# Substitutions in a minibinder against 3-methylfumaryl-CoA hydratase

The target was 3-methylfumaryl-CoA hydratase from Alphaproteobacteria.

Target sequence: MTGPLLPGESLPEIVMVPAALQLFRYSAVTWNAHRIHYDHEWAAHEGHGGLVVHSHLHAANVLRALTQGLGSEWHVRKVAYRIVRSAVAGDTLTARAELTERSADGRTLIFALREYNQNGDSCLEGSATAETRR

Starting binder sequence: GELVEIDLEKDARFYIQILLADPENDVDLSKLKNAYYDGDTIHLEFDESAKENPEVVEAVVREVEKLKPDRIEISLSFV

Structure prediction before any mutation:
């Protein structure tokens, strides 16, 4: 990206393909692991096609698009999101952040957040605010 | 799903969650027991055994430093 990001433009997309080990690490660190994230038989018992990706991991994936795309000038302050479709290990989850607003003083950016699976289905919808690091 | 709102300046656990979302990031979080924010400082609490592996602690600090606002400091403790 060679100039300032303009409203209507998106940061580079980020791709995550969740692995079973990654989901297990996530469950362990977050202390509140539901078995559908690490137990194939339990996930199948509840009707899922595999190990279910944590809602916060979806959010972290789209936040990664912001932190990597914005670089050191900006930090993400707030995010609001909802999960609109579940995903499982092995899915290809593509995160996109589109700039929707730059504040008048130039110190705040507002993004629309989206995440899509390998079929083009939306998994996450949301927004985020980034502020200058200084 | 339900709308979830997070203020990253007030939810220090989410910095760790961002690190875990990167499949190429292999930072060792096994010694980190808690992370919390007290208004000015992100506190990282490590297991007492982490004192024997300062490189593990330093790696976690380095990754959080990449994400936090400049004005917020990091404090370490061992429990």
């Amino acid at each position: 990206m060679t100039g300032p990001l303009l409203p209507g433009e998106s940061l580079p997309e980020i791709v995550m393909v969740p692995a079973a080990l990654q989901l297990f690490r996530y469950s362990a660190v977050t202390w509140n692991a539901h078995r559908i994230h690490y137990d194939h038989e339990w996930a199948a018992h509840e009707g899922h096609g595999g190990l279910v990706v944590h809602s916060h991991l979806h959010a972290a994936n789209v936040l990664r698009a912001l932190t990597q795309g914005l670089g050191s000038e900006w930090h993400v302050r707030k995010v609001a999101y909802r999960i609109v479709r579940s995903a499982v290990a092995g899915d290809t989850l593509t995160a996109r952040a589109e700039l929707t607003e730059r504040s008048a003083d130039g110190r705040t950016l507002i993004f629309a957040l989206r995440e899509y699976n390998q079929n083009g289905d939306s998994c996450l919808e949301g927004s985020a605010t980034a502020e200058t690091r200084r | 799903g339900e709308l979830v709102e997070i203020d990253l300046e007030k939810d220090a656990r989410f910095y760790i969650q961002i690190l875990l979302a990167d499949p190429e990031n292999d930072v060792d979080l096994s010694k980190l027991k808690n992370a919390y924010y007290d208004g000015d400082t992100i506190h990282l609490e490590f297991d007492e055994s982490a004192k024997e592996n300062p490189e593990v602690v330093e790696a976690v600090v380095r990754e959080v430093e990449k994400l936090k606002p400049d004005r917020i400091e990091i404090s370490l403790s061992f429990v």

All structures and effects below came from computational prediction, and none was confirmed by experiment.

## Q17N

Q17N left computed binding about where it was. In the binder's first helix, Gln17 lay against target Tyr26 and hydrogen-bonded to it. Asparagine did the same, so the shorter amide apparently reached far enough. The starting design remained the parent sequence.

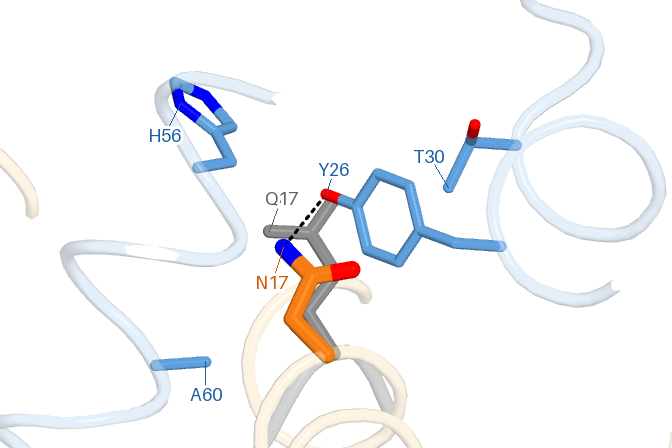
Q17N near target Tyr26, Thr30, His56 and Ala60, with the old side chain gray, the new one orange and target residues blue. In every panel, a dashed line is a polar contact in that particular model; the text counts only contacts that most of the models share.

## L8P

Computed binding went down with L8P. The binder's loop residue Leu8 touched target Val76 and Arg77 and shared a main-chain hydrogen bond with the latter. Proline could not be placed reliably, but its rigid ring and missing amide hydrogen may have been incompatible with that pairing.

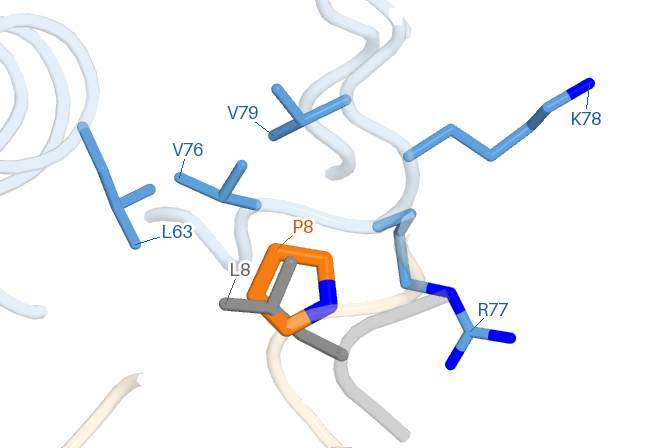
L8P near target Leu63 and Val76 to Val79.

## I18F

I18F lowered computed binding. Ile18, in the binder's first helix, rested against target Leu63, whereas phenylalanine met Ala59 and Ala60. Binder Phe14 lost target Ala59 and Leu63, suggesting that the new ring competed with its neighbor. Binder Pro23 reached target Met16, but the backbone of binder Leu20 lost its hydrogen bond to target Gln22.

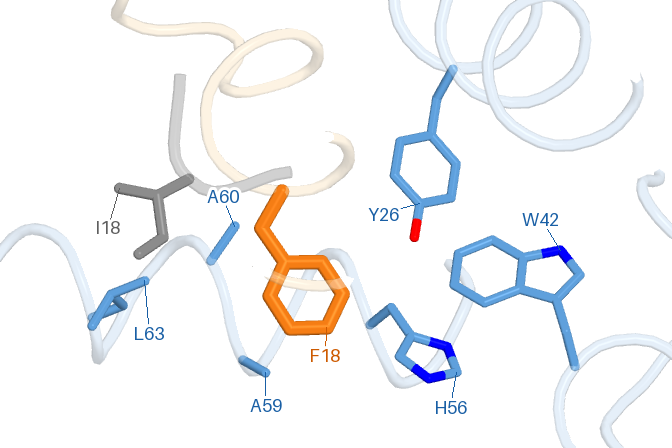
I18F with target residues including Ala59, Ala60 and Leu63.

## P69D

With P69D, computed binding fell steeply. Pro69, in a binder loop, had leaned on target His75, and aspartate had no dependable predicted position. Replacing a rigid, nonpolar ring with a charged side chain may have cost both that contact and the loop's shape.

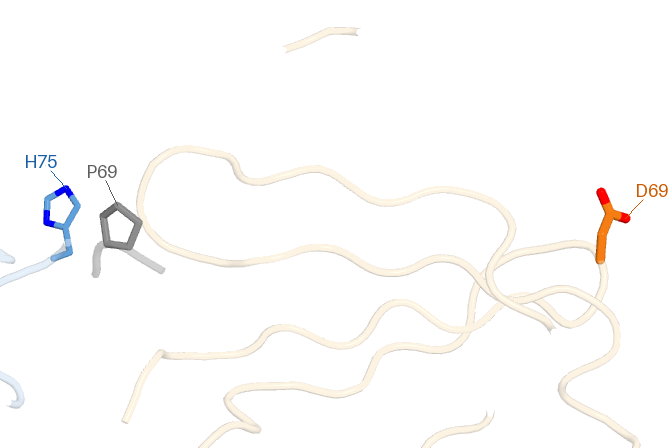
P69D laid onto the parent's pose, beside target His75.

## A35V

A35V raised computed binding, and this mutant became the parent sequence. Neither residue, in the binder's second strand, touched the target consistently. Elsewhere, the backbones of binder Glu65 and Asp70 gained hydrogen bonds to target Arg133. Valine suits strands and may have steadied the fold, helping indirectly.

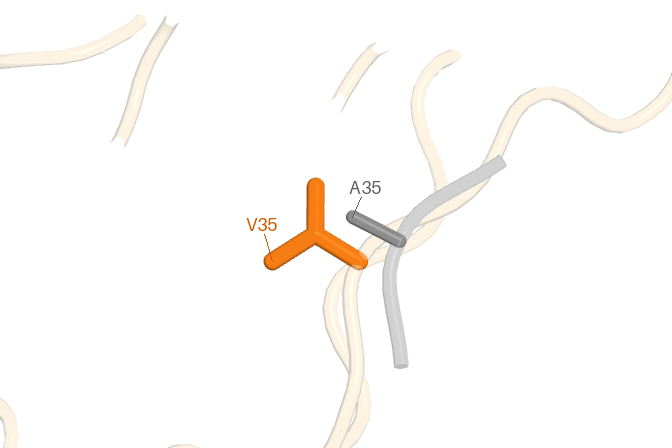
A35V, with no target residue close enough to draw.

## E9Y

Computed binding held about level with E9Y. The binder's loop residue Glu9 formed a salt bridge with target Arg77 but also lay near the like-charged Glu131. Tyrosine stayed against Arg77 and hydrogen-bonded to target His75. Gains elsewhere at target Arg25 and Arg64 may have offset the loss of a Thr67 contact and of backbone bonds from binder Glu65 and Lys66 to target Arg133.

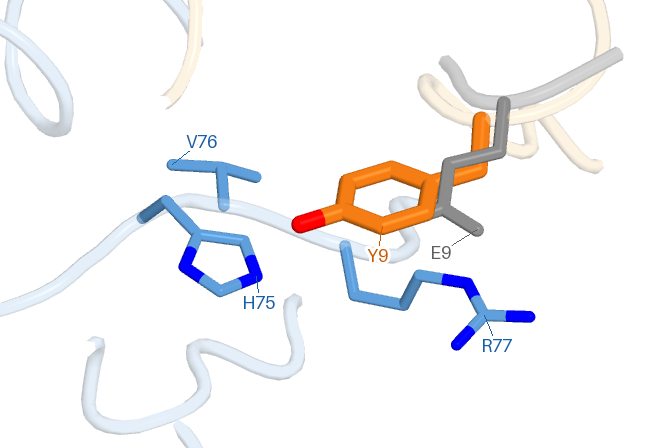
E9Y beside target His75, Val76 and Arg77.

## A21Q

A21Q sent computed binding sharply down. In the binder's first helix, Ala21 sat against target Ala60, with its backbone hydrogen-bonded to Arg64. Glutamine also reached target Leu57 but lost that bond, and binder Glu65 and Asp70 lost their backbone bonds to target Arg133. The site was probably too tight for a long polar side chain.

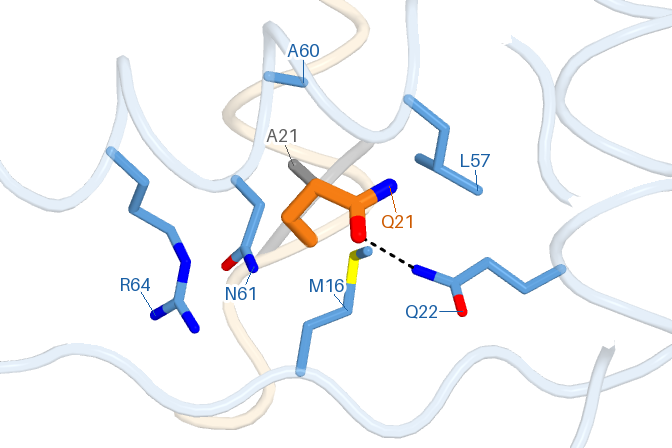
A21Q among target residues including Leu57, Ala60 and Arg64.

## I18Y

The I18Y mutant had lower computed binding. Tyrosine kept isoleucine's contact with target Leu63, reached Arg64 and hydrogen-bonded to Thr67. However, the backbone bonds from binder Glu65 and Asp70 to target Arg133 disappeared, so accommodating the ring may have shifted the binder.

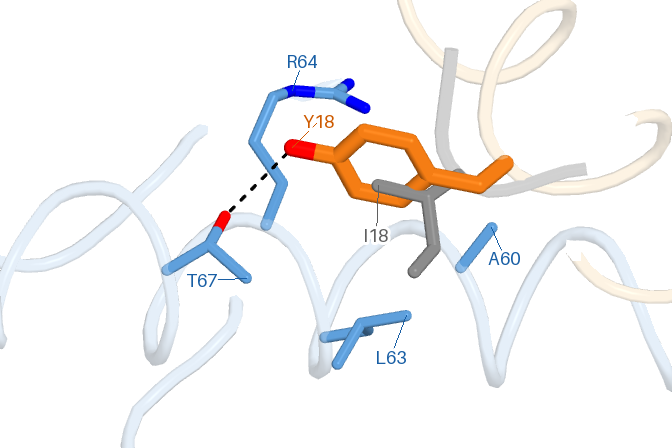
I18Y facing target Ala60, Leu63, Arg64 and Thr67.

## L20Q

Computed binding dropped with L20Q. Leu20, in the binder's first helix, touched target Arg25, Tyr26 and Val29, and its backbone hydrogen-bonded to Gln22. Glutamine retained only Tyr26, and binder Glu65 and Asp70 again lost their backbone bonds to target Arg133. A polar amide may have been costly to shield from water here.

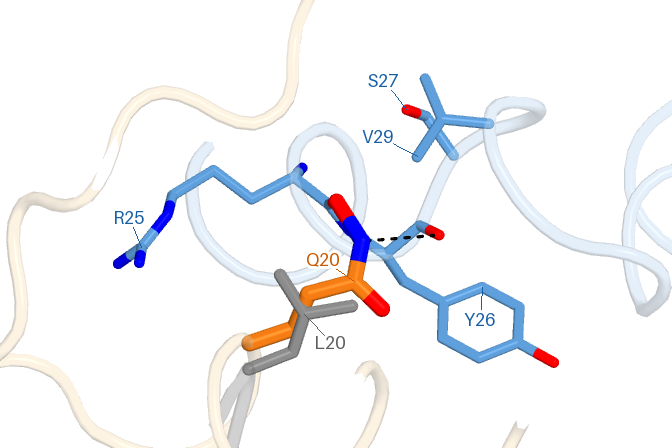
L20Q beside target Arg25, Tyr26, Ser27 and Val29.

## Y15L

Y15L brought computed binding down, although neither residue in this first-helix position made lasting contact with the target. Binder Glu5 gained a contact with target Ala80, while binder Glu65 and Asp70 lost their backbone bonds to target Arg133. Tyrosine may have supported the binder's own fold.

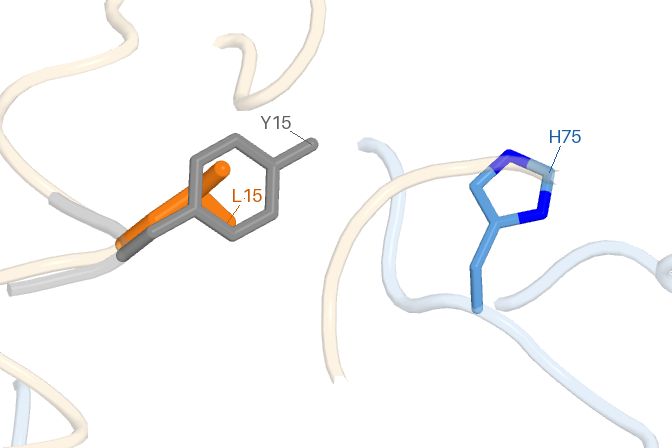
Y15L with target His75.

## E5L

E5L made no appreciable difference to computed binding. Glu5, in the binder's first strand, only grazed target Val79 and Ala80. Leucine settled against Ala80, but this small nonpolar contact seemed to add little.

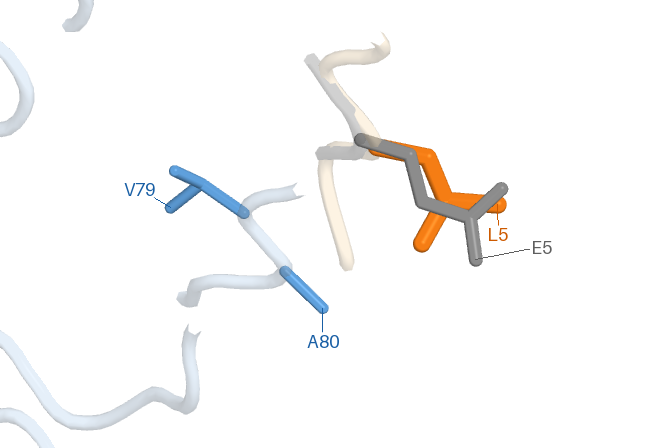
E5L next to target Val79 and Ala80.

## I16F

After the I16F substitution, computed binding went down. Ile16, in the binder's first helix, brushed target Val29, whereas phenylalanine found no consistent partner. Binder Glu65 and Lys66 lost backbone bonds to target Arg133, but E9Y had lost those without penalty, so the contacts left the decline unexplained.

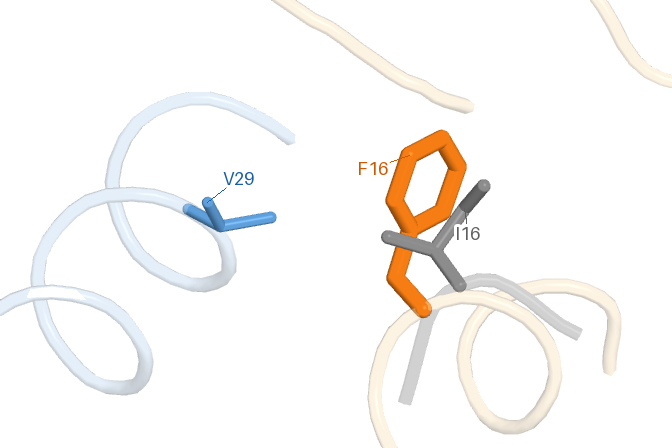
I16F near target Val29.

## I18T

I18T reduced computed binding. Threonine still touched target Leu63, but binder Glu65, Lys66 and Asp70 lost their backbone bonds to target Arg133. Since a smaller polar residue and both aromatics fared worse, this position appeared to prefer isoleucine's size and nonpolar character.

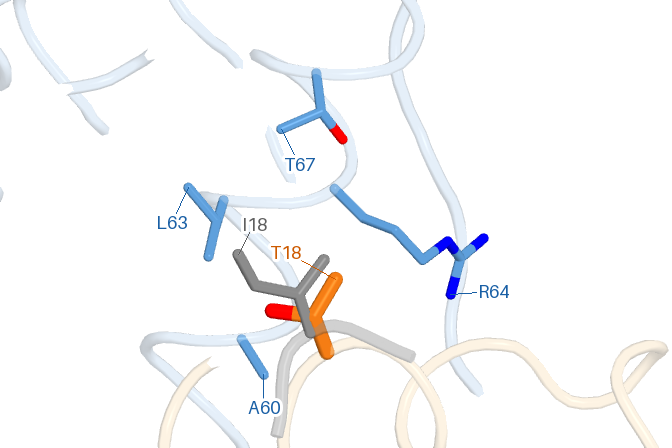
I18T facing target Ala60, Leu63, Arg64 and Thr67.

## E9K

Computed binding was essentially unchanged by E9K. Lysine remained against target Arg77, although the salt bridge gave way to a pairing of like charges. Relief of the repulsion from target Glu131 may have compensated.

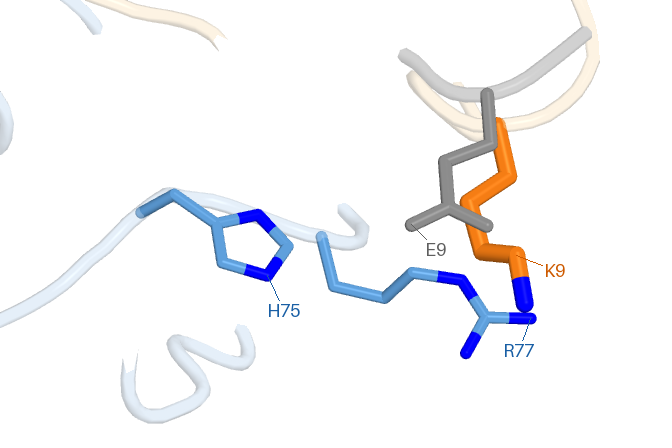
E9K beside target His75 and Arg77.

## E9Q

E9Q also kept computed binding about level. Glutamine preserved the contact with target Arg77 while removing both the salt bridge and the repulsion from target Glu131. Every residue tried here touched Arg77, and charge seemed to matter little. The parent sequence kept Glu9.

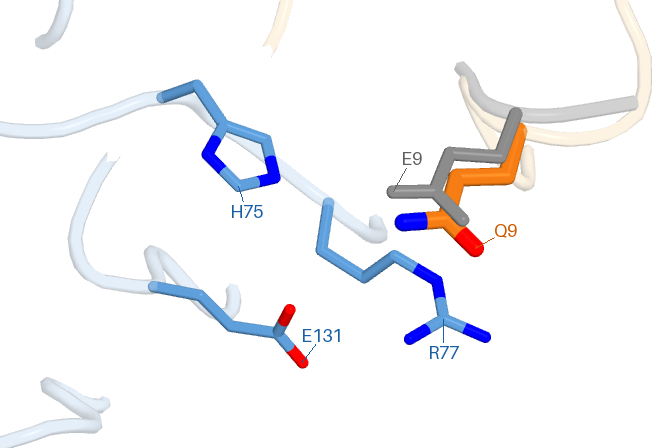
E9Q beside target His75, Arg77 and Glu131.

## L20A

Computed binding went up with L20A, which joined A35V in the parent sequence. Alanine kept target Tyr26 but gave up leucine's contacts with Gln22, Arg25 and Val29. Binder Gln17 gained target His56 and lost its hydrogen bond to Tyr26, while binder Ala21 lost its bond to target Arg64.

Glutamine at position 20 had likewise kept only Tyr26, so the direct contacts did not explain the opposite outcomes. Small, helix-favoring alanine may have let the helix seat better.

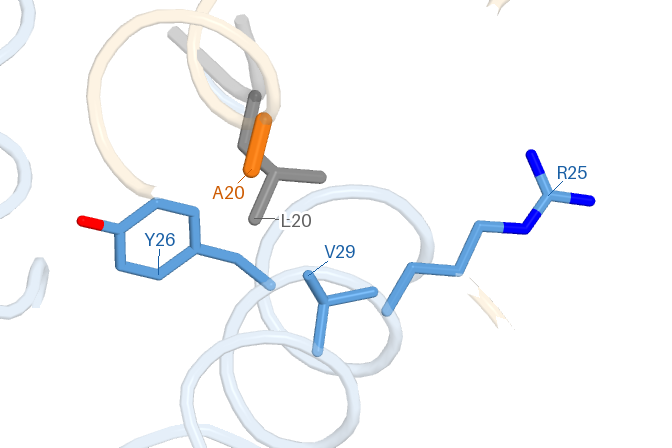
L20A beside target Arg25, Tyr26 and Val29.

## I6M

I6M took computed binding down. In the binder's first strand, methionine preserved Ile6's main-chain hydrogen bond with target Val79 but lost the contact with Tyr81, although binder Phe14 gained one with target Leu63. Branched isoleucine probably suited the paired strand better than flexible methionine.

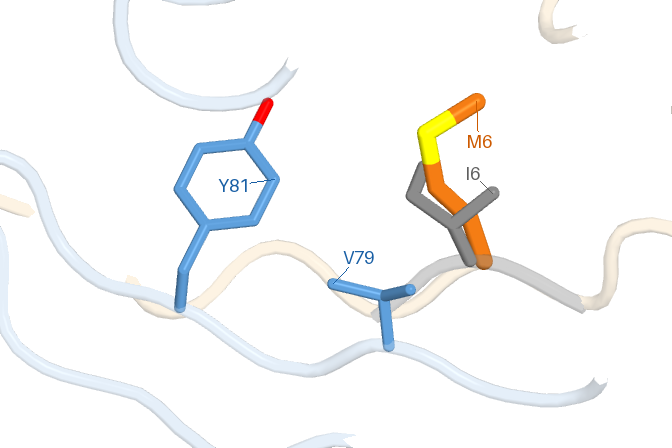
I6M next to target Val79 and Tyr81.

## Q17H

With Q17H, computed binding rose, and the substitution was carried into the parent sequence. Gln17 had by then been touching target Tyr26 and His56 without a hydrogen bond. Histidine kept both contacts, restored the bond to Tyr26 and reached target Thr30. Its ring plausibly offered a broader surface than either amide while retaining a polar group.

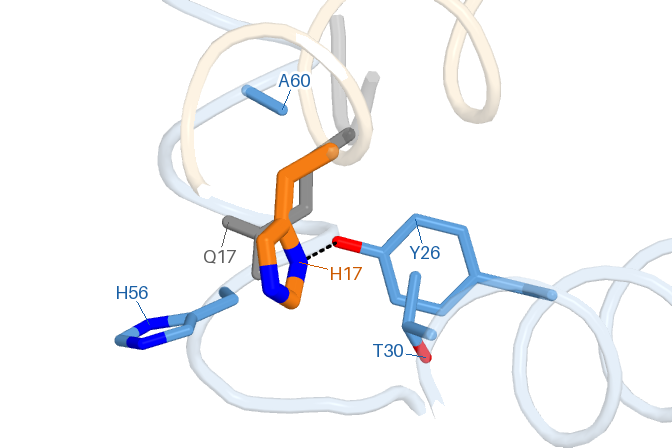
Q17H among target Tyr26, Thr30, His56 and Ala60.

## L67F

L67F caused a large drop in computed binding. Leu67, in the binder's third helix, only skimmed target Thr67 and His75. Phenylalanine lay more firmly against Thr67, and binder Ala21 gained a backbone bond to target Gln22. However, binder Ile6 and Leu8 lost their packing against target Val79 and Arg77, respectively, suggesting that the bulky ring disturbed the fit along the strand.

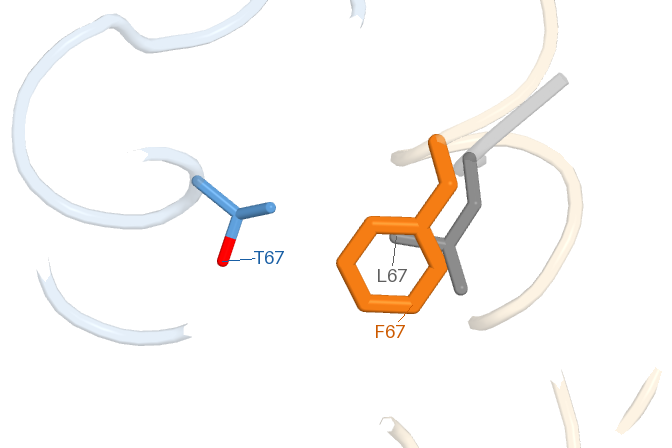
L67F beside target Thr67.

## The final design

The best design was L20A/Q17H/A35V, whose computed binding was far above that of the start and whose interface was predicted with confidence.

Final binder sequence: GELVEIDLEKDARFYIHILAADPENDVDLSKLKNVYYDGDTIHLEFDESAKENPEVVEAVVREVEKLKPDRIEISLSFV

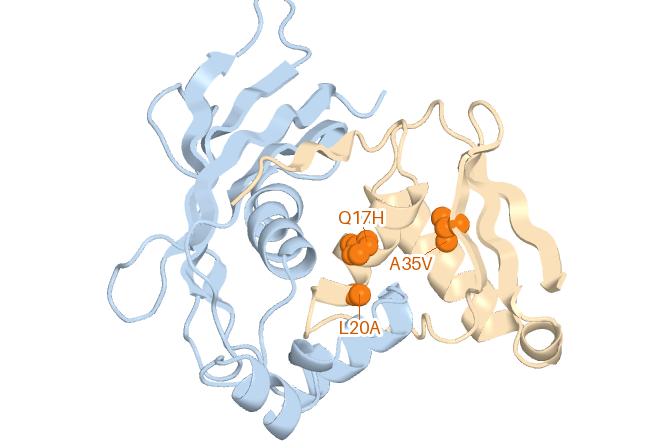
The final complex, with the target pale blue, the binder pale orange and the Q17H/L20A/A35V side chains as orange spheres.

## What this target wanted from a binder

The predictions favored main-chain pairing of binder Gly1, Val4, Ile6 and Leu8 with the target strand running from Arg77 to Ile83. Isoleucine was preferred to methionine at binder position 6, and leucine to proline at 8. Binder Asp7 added a salt bridge to target Arg77, while positions 5 and 9 tolerated every substitution tried.

Against the target's helices, the predictions favored a hydrogen-bonding ring at binder position 17 for target Tyr26, Thr30 and His56, and a medium-sized aliphatic residue at 18 for target Leu63. Alanine did best at 20 and 21, facing target Tyr26 and Ala60. Binder Phe14 supplied further packing and Asp22 a salt bridge to target Arg64, although neither was varied.

The favored designs also kept binder Pro69 against target His75 and the Glu65 to Asp70 segment hydrogen-bonded to target Arg133, perhaps with indirect support from binder Val35 and Tyr15. The predictions argued against aromatic residues at binder positions 16, 18 and 67, threonine at 18, glutamine at 20 or 21, leucine at 15 and aspartate at 69. Larger side chains often gained a local contact while computed binding went down.